The target is a dual specificity protein phosphatase from Salinisphaera hydrothermalis, possibly just one domain of that enzyme.

Target sequence: MHWRTSITDPLRIDAVDVPGTSAHIGMTLCPGKTYPWGRHGAWHRDLAVDLAVIEHWGAQTLISLIEDHEFETLQVAGLGEAAQARGLTWRHWPIRDRDIPDERFEADWAADIDTIASDLQAGCSLVLHCMGGLGRSGTVAARLLTYFGLPASEAVEHVRAARPGAIETGPQLEYVLSATAIRSVDLRMR

The starting minibinder has 65 residues: MKIDIYKLSKKQESEAMKIMEEKAKTDPKYAFTKKLMKKGITTERFLEDAMSNVFDEHPELLKLQ

In silico complex, binder last:
């Protein structure tokens, strides 16, 4: 009967530096989650408290990587609306748990990445979350670093140094290691 | 403990499900779990975590063939 709350376990945001900018990419667990079967105790978090931590950390954007049904399984309906009410930009890039980005993710990425990159270059930090803030969040964090010119192996190293256990599965690691930098010349000024 | 849901025998799975069904009558965590399972929206991780809790509380199930 171990309850872990936003008070007993304040939201932890671990971050990597975005090359050539003053921005950071944060990784964290699902803000506000209520989850009955945690390995280290059940979670009963407060969404407002957790979003305040994300806001005070300095995020401009919160990106949710959980799938639509996970908002129900984690009992965080209205997470996006609550984030927006606090002045955060909210984006939803769903990835199946323990899996790699698929064609749905690539469509979301293609639609948003120019804006995301421009914001990061302007020093506007973002936070990624999934269920635990490790697998999917670490994968996307590393992909963003490779987009900014970091070699893939270095991106993995930085993400895992910042958040131990990040990039949880072999397929996720392989996905990141096969990534190629896309914008290195544009990031240095045209 | 950490349960691999793909390695449970049919008997282990069946007995664990009976326990979850009975507990769902009085315990909100199990009632919620039953609701999600009925809707077909549980993740592999959710099922593993739920089953691990059942086997923690009922270690005798580990001996079923």
């Amino acid at each position: 009967m171990h309850w872990r709350t936003s008070i007993t376990d304040p939201l932890r945001i671990d971050a990597v530096d975005v090359p050539g900018t003053s921005a950071h990419i944060g990784m964290t667990l699902c803000p506000g989650k209520t989850y009955p079967w945690g390995r280290h105790g059940a979670w009963h978090r407060d969404l407002a408290v957790d979003l305040a931590v994300i806001e005070h950390w300095g995020a401009q954007t919160l990106i949710s990587l959980i799938e639509d049904h996970e908002f129900e399984t984690l009992q965080v309906a209205g997470l996006g609306e609550a984030a927006q009410a606090r002045g955060l930009t909210w984006r939803h890039w769903p990835i199946r748990d323990r899996d790699i980005p698929d064609e749905r993710f690539e469509a979301d990425w293609a639609a948003d990445i120019d804006t995301i990159a421009s914001d990061l270059q302007a020093g506007c930090s973002l936070v990624l979350h999934c269920m635990g803030g490790l697998g999917r969040s670490g994968t996307v964090a590393a992909r963003l670093l490779t987009y900014f010119g970091l070699p893939a192996s270095e991106a993995v190293e930085h993400v895992r140094a910042a958040r131990p256990g990040a990039i949880e599965t072999g397929p996720q690691l392989e996905y990141v290691l096969s990534a190629t930098a896309i914008r290195s010349v544009d990031l240095r000024m045209r | 403990m950490k349960i691999d849901i793909y390695k449970l025998s049919k008997k282990q799975e069946s007995e664990a499900m009976k326990i979850m069904e009975e507990k769902a009558k009085t315990d909100p965590k199990y009632a919620f779990t039953k609701k999600l399972m009925k809707k077909g929206i549980t993740t592999e991780r959710f099922l593993e975590d739920a089953m691990s809790n059942v086997f923690d509380e009922h270690p005798e199930l580990l001996k079923l063939q």

The target's site combines a loop running from Tyr35 to Arg39, a helical patch of His69, Glu72 and Thr73 with Gln75 just beyond, and the loop residues Asp97, Arg98, Met131 and Glu168. The binder meets it mainly with its second and third helices and the loop between them. All structures here are computed, and every outcome is a predicted change in binding rather than a measurement. Each mutant is made from, and compared with, the current lead, at first the starting design.

The mutant Phe32Leu/Glu48Pro is predicted to bind far worse. In the starting design, Phe32 of the second helix rests against the target's Thr73 and Gln75, while Glu48 of the third forms a salt bridge with the target's Arg98. Leucine offers less surface than phenylalanine, and proline both removes the charge and tends to break a helix. The mutant has no reliably modelled pose, and either replacement could be responsible.

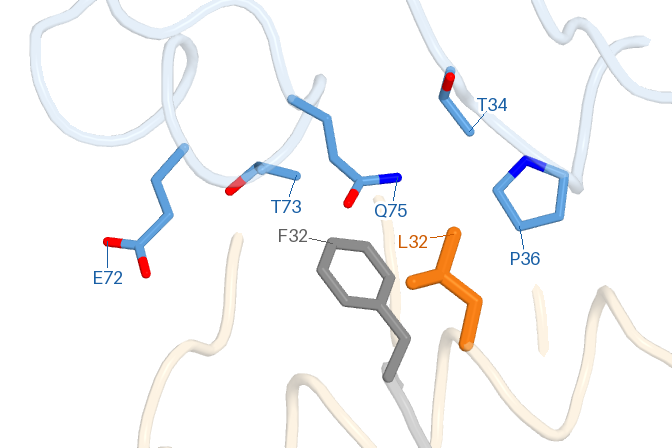
Phe32Leu near the target's Thr73 and Gln75, with the old side chain in gray, the new one in orange and target residues in blue. Dashes in these pictures mark polar contacts in a single prediction; only those that persist from model to model count as bonds in the text.

Lys39Glu/Glu48Asp is computed to be highly unfavorable. Lys39, in the binder's second helix, pairs with the target's Glu72, so a glutamate here would turn attraction into repulsion. Aspartate at 48 keeps the charge but is one carbon shorter and may not reach the target's Arg98. No dependable complex emerges to separate these possibilities.

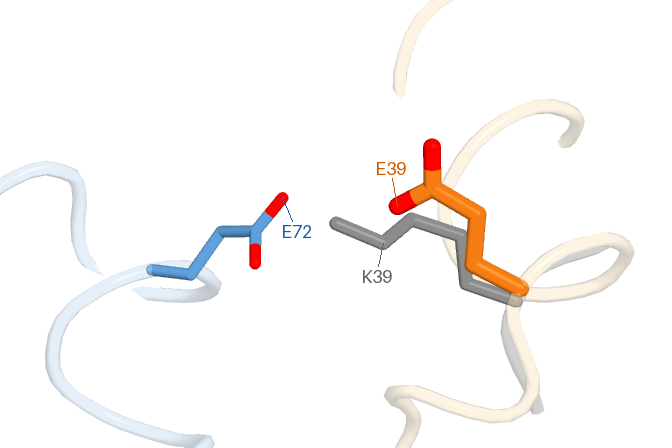
Lys39Glu beside the target's Glu72.

Glu13Leu/Lys29Ala is predicted to strengthen binding, and the pair is carried forward in the current lead. Position 13, in the first helix, makes no persistent contact with the target as either residue. In the second helix, Lys29 lies against the target's Pro36 and Trp37, and the alanine still reaches Trp37. No new contact explains the gain. Both replacements suit a helix and may steady the binder's fold, but neither can be credited alone.

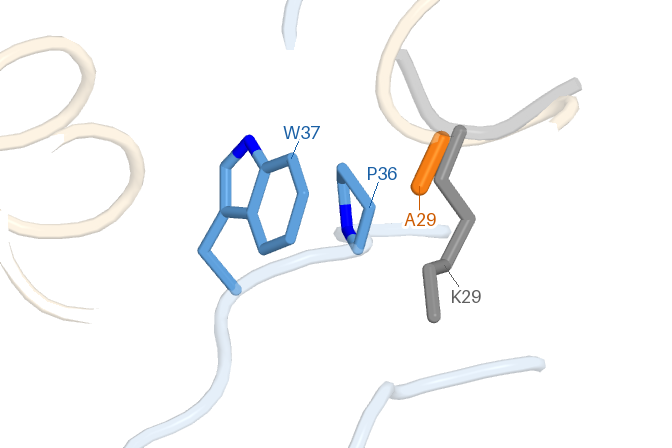
Lys29Ala next to the target's Pro36 and Trp37.

With Ile41Leu, the binder underperforms in silico. Ile41, in the loop between the second and third helices, fits against the target's His69, Glu72 and Thr73. Leucine keeps Glu72 and makes a backbone hydrogen bond to Thr73, which the binder's Phe46 now also touches, but it loses His69. Since the two side chains are isomers, shape is the likely cause: branching close to the backbone seems to fit this patch better.

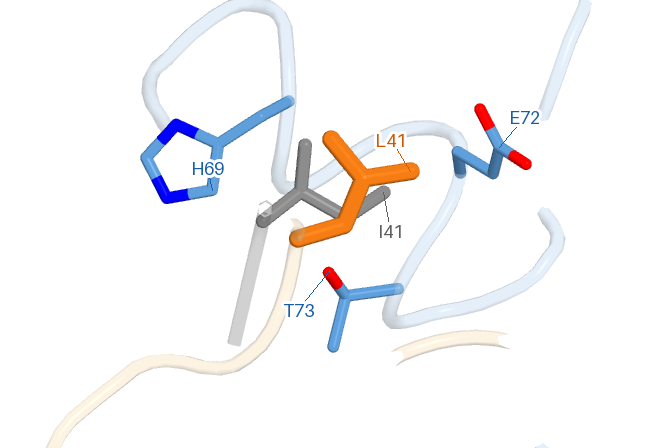
Ile41Leu against the target's His69, Glu72 and Thr73.

Ser14Ala leaves predicted binding essentially unchanged and is not adopted. Neither side chain at this first-helix position stays in contact with the target, so removing the hydroxyl would be expected to matter little.

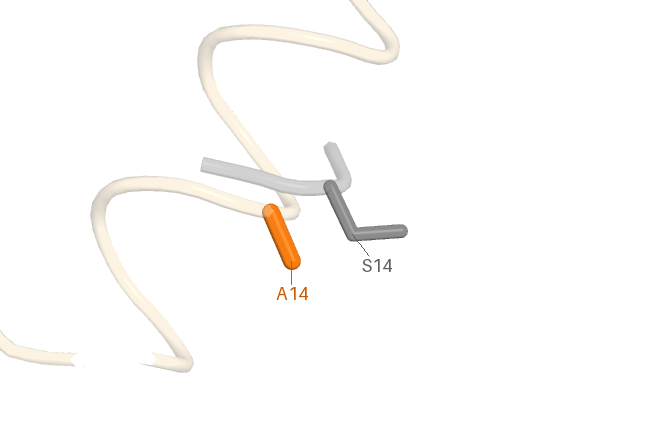
Ser14Ala, with no target residue close enough to be drawn.

Ala50Phe is superior by the score and becomes the current lead. Both residues, set in the binder's third helix, contact the target's Trp37, but a phenyl ring can cover much more of an indole than a methyl group can. That extra nonpolar burial probably accounts for the gain, which comes even though the binder's Phe32 and Phe46 lose touch with the target's Pro36.

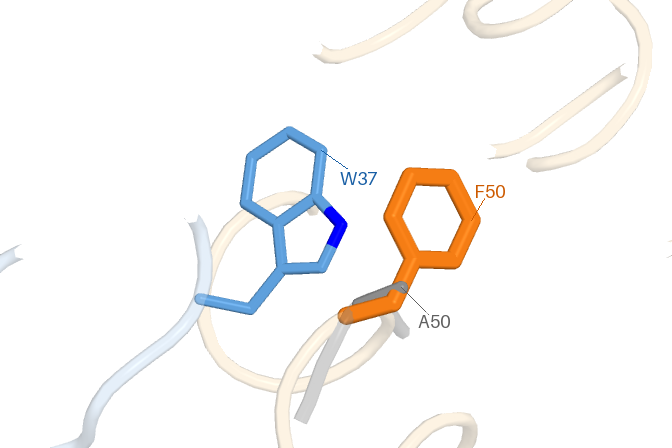
Ala50Phe alongside the target's Trp37.

Phe46Leu is predicted to weaken binding greatly. One helical turn from position 50, Phe46 spans the target's Tyr35 and Trp37, whereas leucine reaches only Tyr35. The effects spread: the binder's Ile41 leaves the target's Glu72 and Thr73, and its Arg45 loses a salt bridge with Glu168. New contacts from the binder's Phe32 to Pro36 and Thr33 to Trp37 do not compensate. The ring at 46 appears to seat the whole interface as well as to fill its own space.

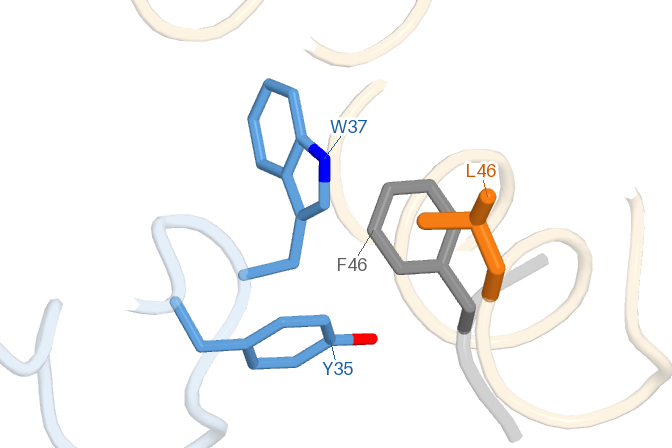
Phe46Leu beside the target's Tyr35 and Trp37.

The mutant Phe32Lys/Arg45Lys is far inferior by the score. Arg45, in the third helix, bridges the target's Asp97 and Glu168 and lies along Met131 and Arg98, despite sharing the latter's charge. Lysine is also positive but lacks the broad guanidinium group that can serve two carboxylates. At 32, it puts a charge where a ring met the target's Thr73 and Gln75. Either loss could matter, and the model finds no trustworthy arrangement of the two proteins.

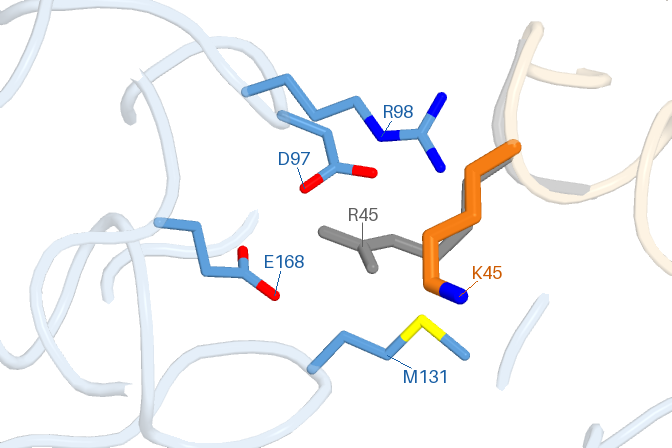
Arg45Lys, with the mutant laid onto the earlier design's pose, among the target's Asp97, Arg98, Met131 and Glu168.

Asp49Ile is computed to be strongly unfavorable. Asp49, in the third helix, accepts a hydrogen bond from the target's Tyr35 and nestles against both that residue and Trp37. Isoleucine cannot make the bond and is bulkier near the backbone. This single replacement is enough to leave the pose uncertain, which suggests that even between aromatic residues the target needs a compact polar partner here.

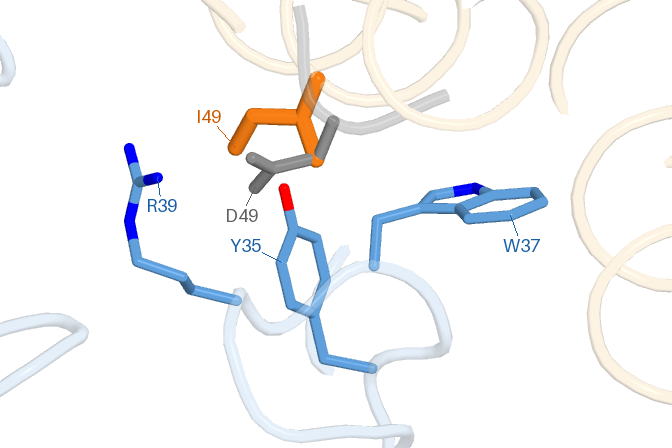
Asp49Ile near the target's Tyr35, Trp37 and Arg39.

Tyr30Phe is predicted to bind about as well as the current lead, which therefore keeps its tyrosine. Either ring, projecting from the second helix, rests on the target's Trp37. The hydroxyl seems to contribute little.

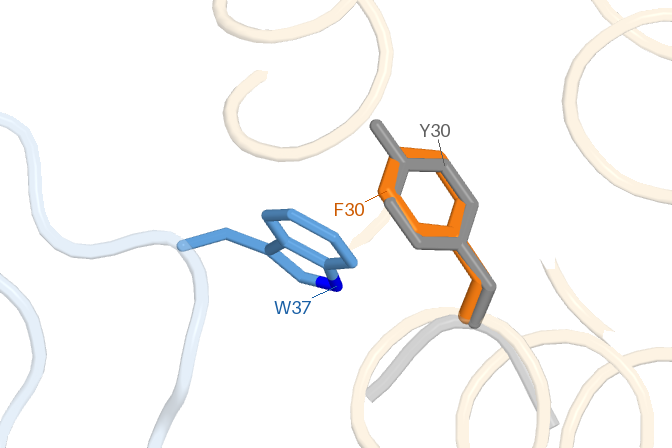
Tyr30Phe against the target's Trp37.

Arg45Glu/Asp49Asn underperforms by a wide margin in silico. Glutamate at 45 would face the target's acidic Asp97 and Glu168, replacing salt bridges with repulsion. Asparagine at 49 could in principle still bond to the target's Tyr35, though without a negative charge. The reversal at 45 is the more obvious suspect, but the replacements come together and yield no credible pose, so asparagine cannot be judged separately.

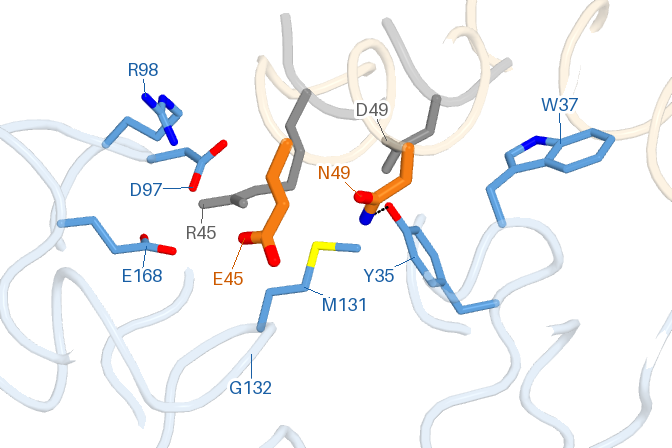
Arg45Glu/Asp49Asn with the target's Tyr35, Trp37, Asp97, Arg98, Met131 and Glu168.

For Tyr30Met/Ile41Lys, predicted binding is much weaker. Methionine still touches the target's Trp37, but without a flat ring. Lysine at 41 gains a salt bridge to the target's Glu72 and a backbone hydrogen bond to Thr73, yet gives up His69, as leucine did. Elsewhere, the binder's Phe32 shifts from Thr73 toward Thr34 and Pro36, Ala29 meets the target's Met1, and Arg45 parts from Glu168. A new salt bridge is evidently no guarantee of improvement, although the blame cannot be divided between the replacements.

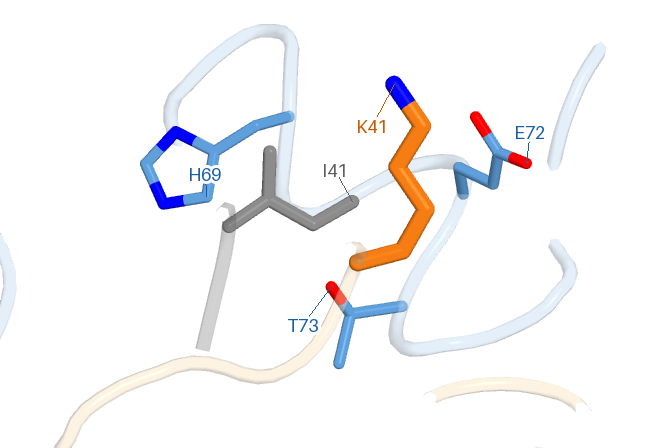
Ile41Lys beside the target's His69, Glu72 and Thr73.

Tyr30Leu on its own is predicted to bind far worse. Leucine maintains contact with the target's Trp37 and adds Met1, but its neighbors shift. The binder's Ala29 leaves Pro36 and Trp37 for Trp3, Thr33 presses against Trp37, and Phe32 loses Thr73. Given that phenylalanine is tolerated, an aromatic ring at 30 probably holds the second helix in place in a way that an aliphatic side chain does not.

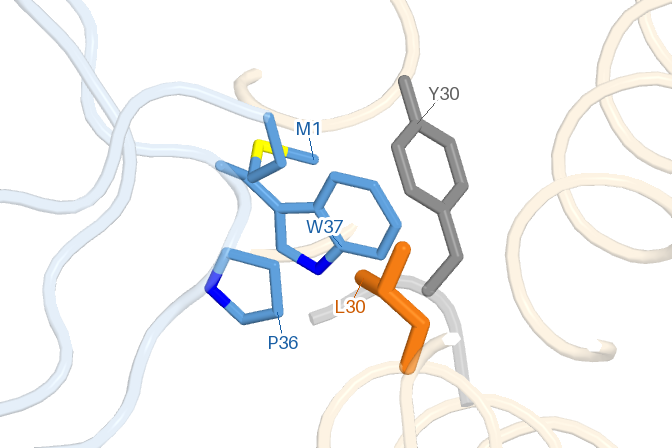
Tyr30Leu, with the old binder laid onto the new pose, near the target's Met1, Pro36 and Trp37.

Phe32Met/Phe50Val is markedly inferior by the score. Where Phe32 covers the target's Thr73 and Gln75, methionine only grazes Gln75. Valine at 50 still meets the target's Trp37, but it has less surface than phenylalanine and is less suited to a helix. Two rings are removed at once, so the cost of each is unknown.

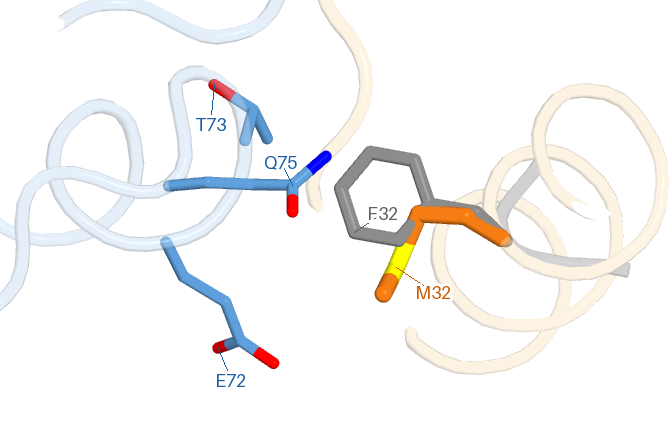
Phe32Met near the target's Glu72, Thr73 and Gln75.

Lys2Glu/Asn53Glu is computed to be roughly neutral, and the current lead stands. Lys2, near the binder's N-terminus, sits close to the like charge of the target's Arg39. Glutamate removes that repulsion but hardly reaches the arginine. In the third helix, Asn53 donates a hydrogen bond to the backbone of the target's Trp37, and glutamate loses this bond while keeping the packing. The effects may both be small, or they may cancel.

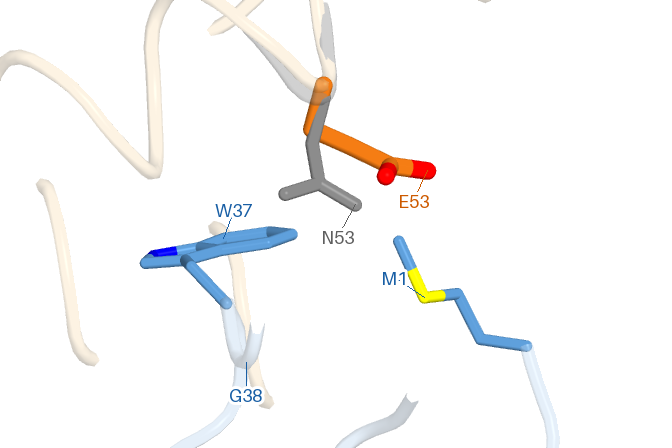
Asn53Glu beside the target's Met1, Trp37 and Gly38.

The best design overall is Glu13Leu/Lys29Ala/Ala50Phe, which has a confidently modelled interface and is predicted to bind far better than the starting design.

Final sequence: MKIDIYKLSKKQLSEAMKIMEEKAKTDPAYAFTKKLMKKGITTERFLEDFMSNVFDEHPELLKLQ

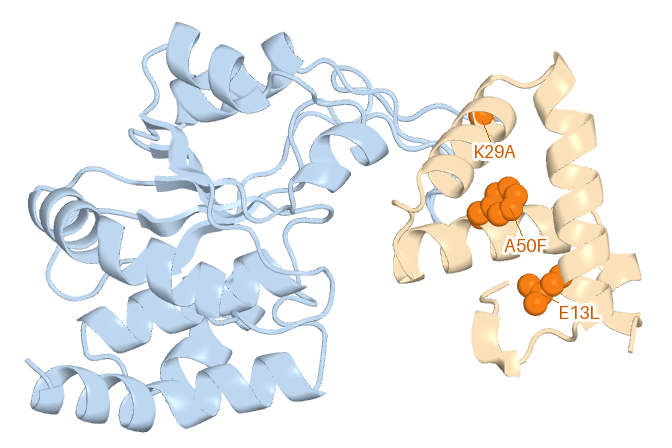
The final complex, with the target in pale blue, the binder in pale orange and the side chains that differ from the start as orange spheres.

The predictions favor a binder that surrounds the target's Trp37 with aromatic side chains: tyrosine or phenylalanine at 30, phenylalanine at 46 to reach Tyr35 as well, and phenylalanine at 50. Alanine suffices at binder position 29, at least alongside Leu13. Position 49 is best left as an aspartate that bonds to the target's Tyr35, and position 41 as an isoleucine that spans His69, Glu72 and Thr73.

With less certainty, since they were changed only in pairs, the predictions also favor keeping the binder's Phe32 against Thr73 and Gln75, along with its salt bridges to the target: Lys39 to Glu72, Arg45 to Asp97 and Glu168, and Glu48 to Arg98. They argue against swapping the interface rings for aliphatic side chains, placing a nonpolar residue at 49, or pointing acidic residues at the target's carboxylates.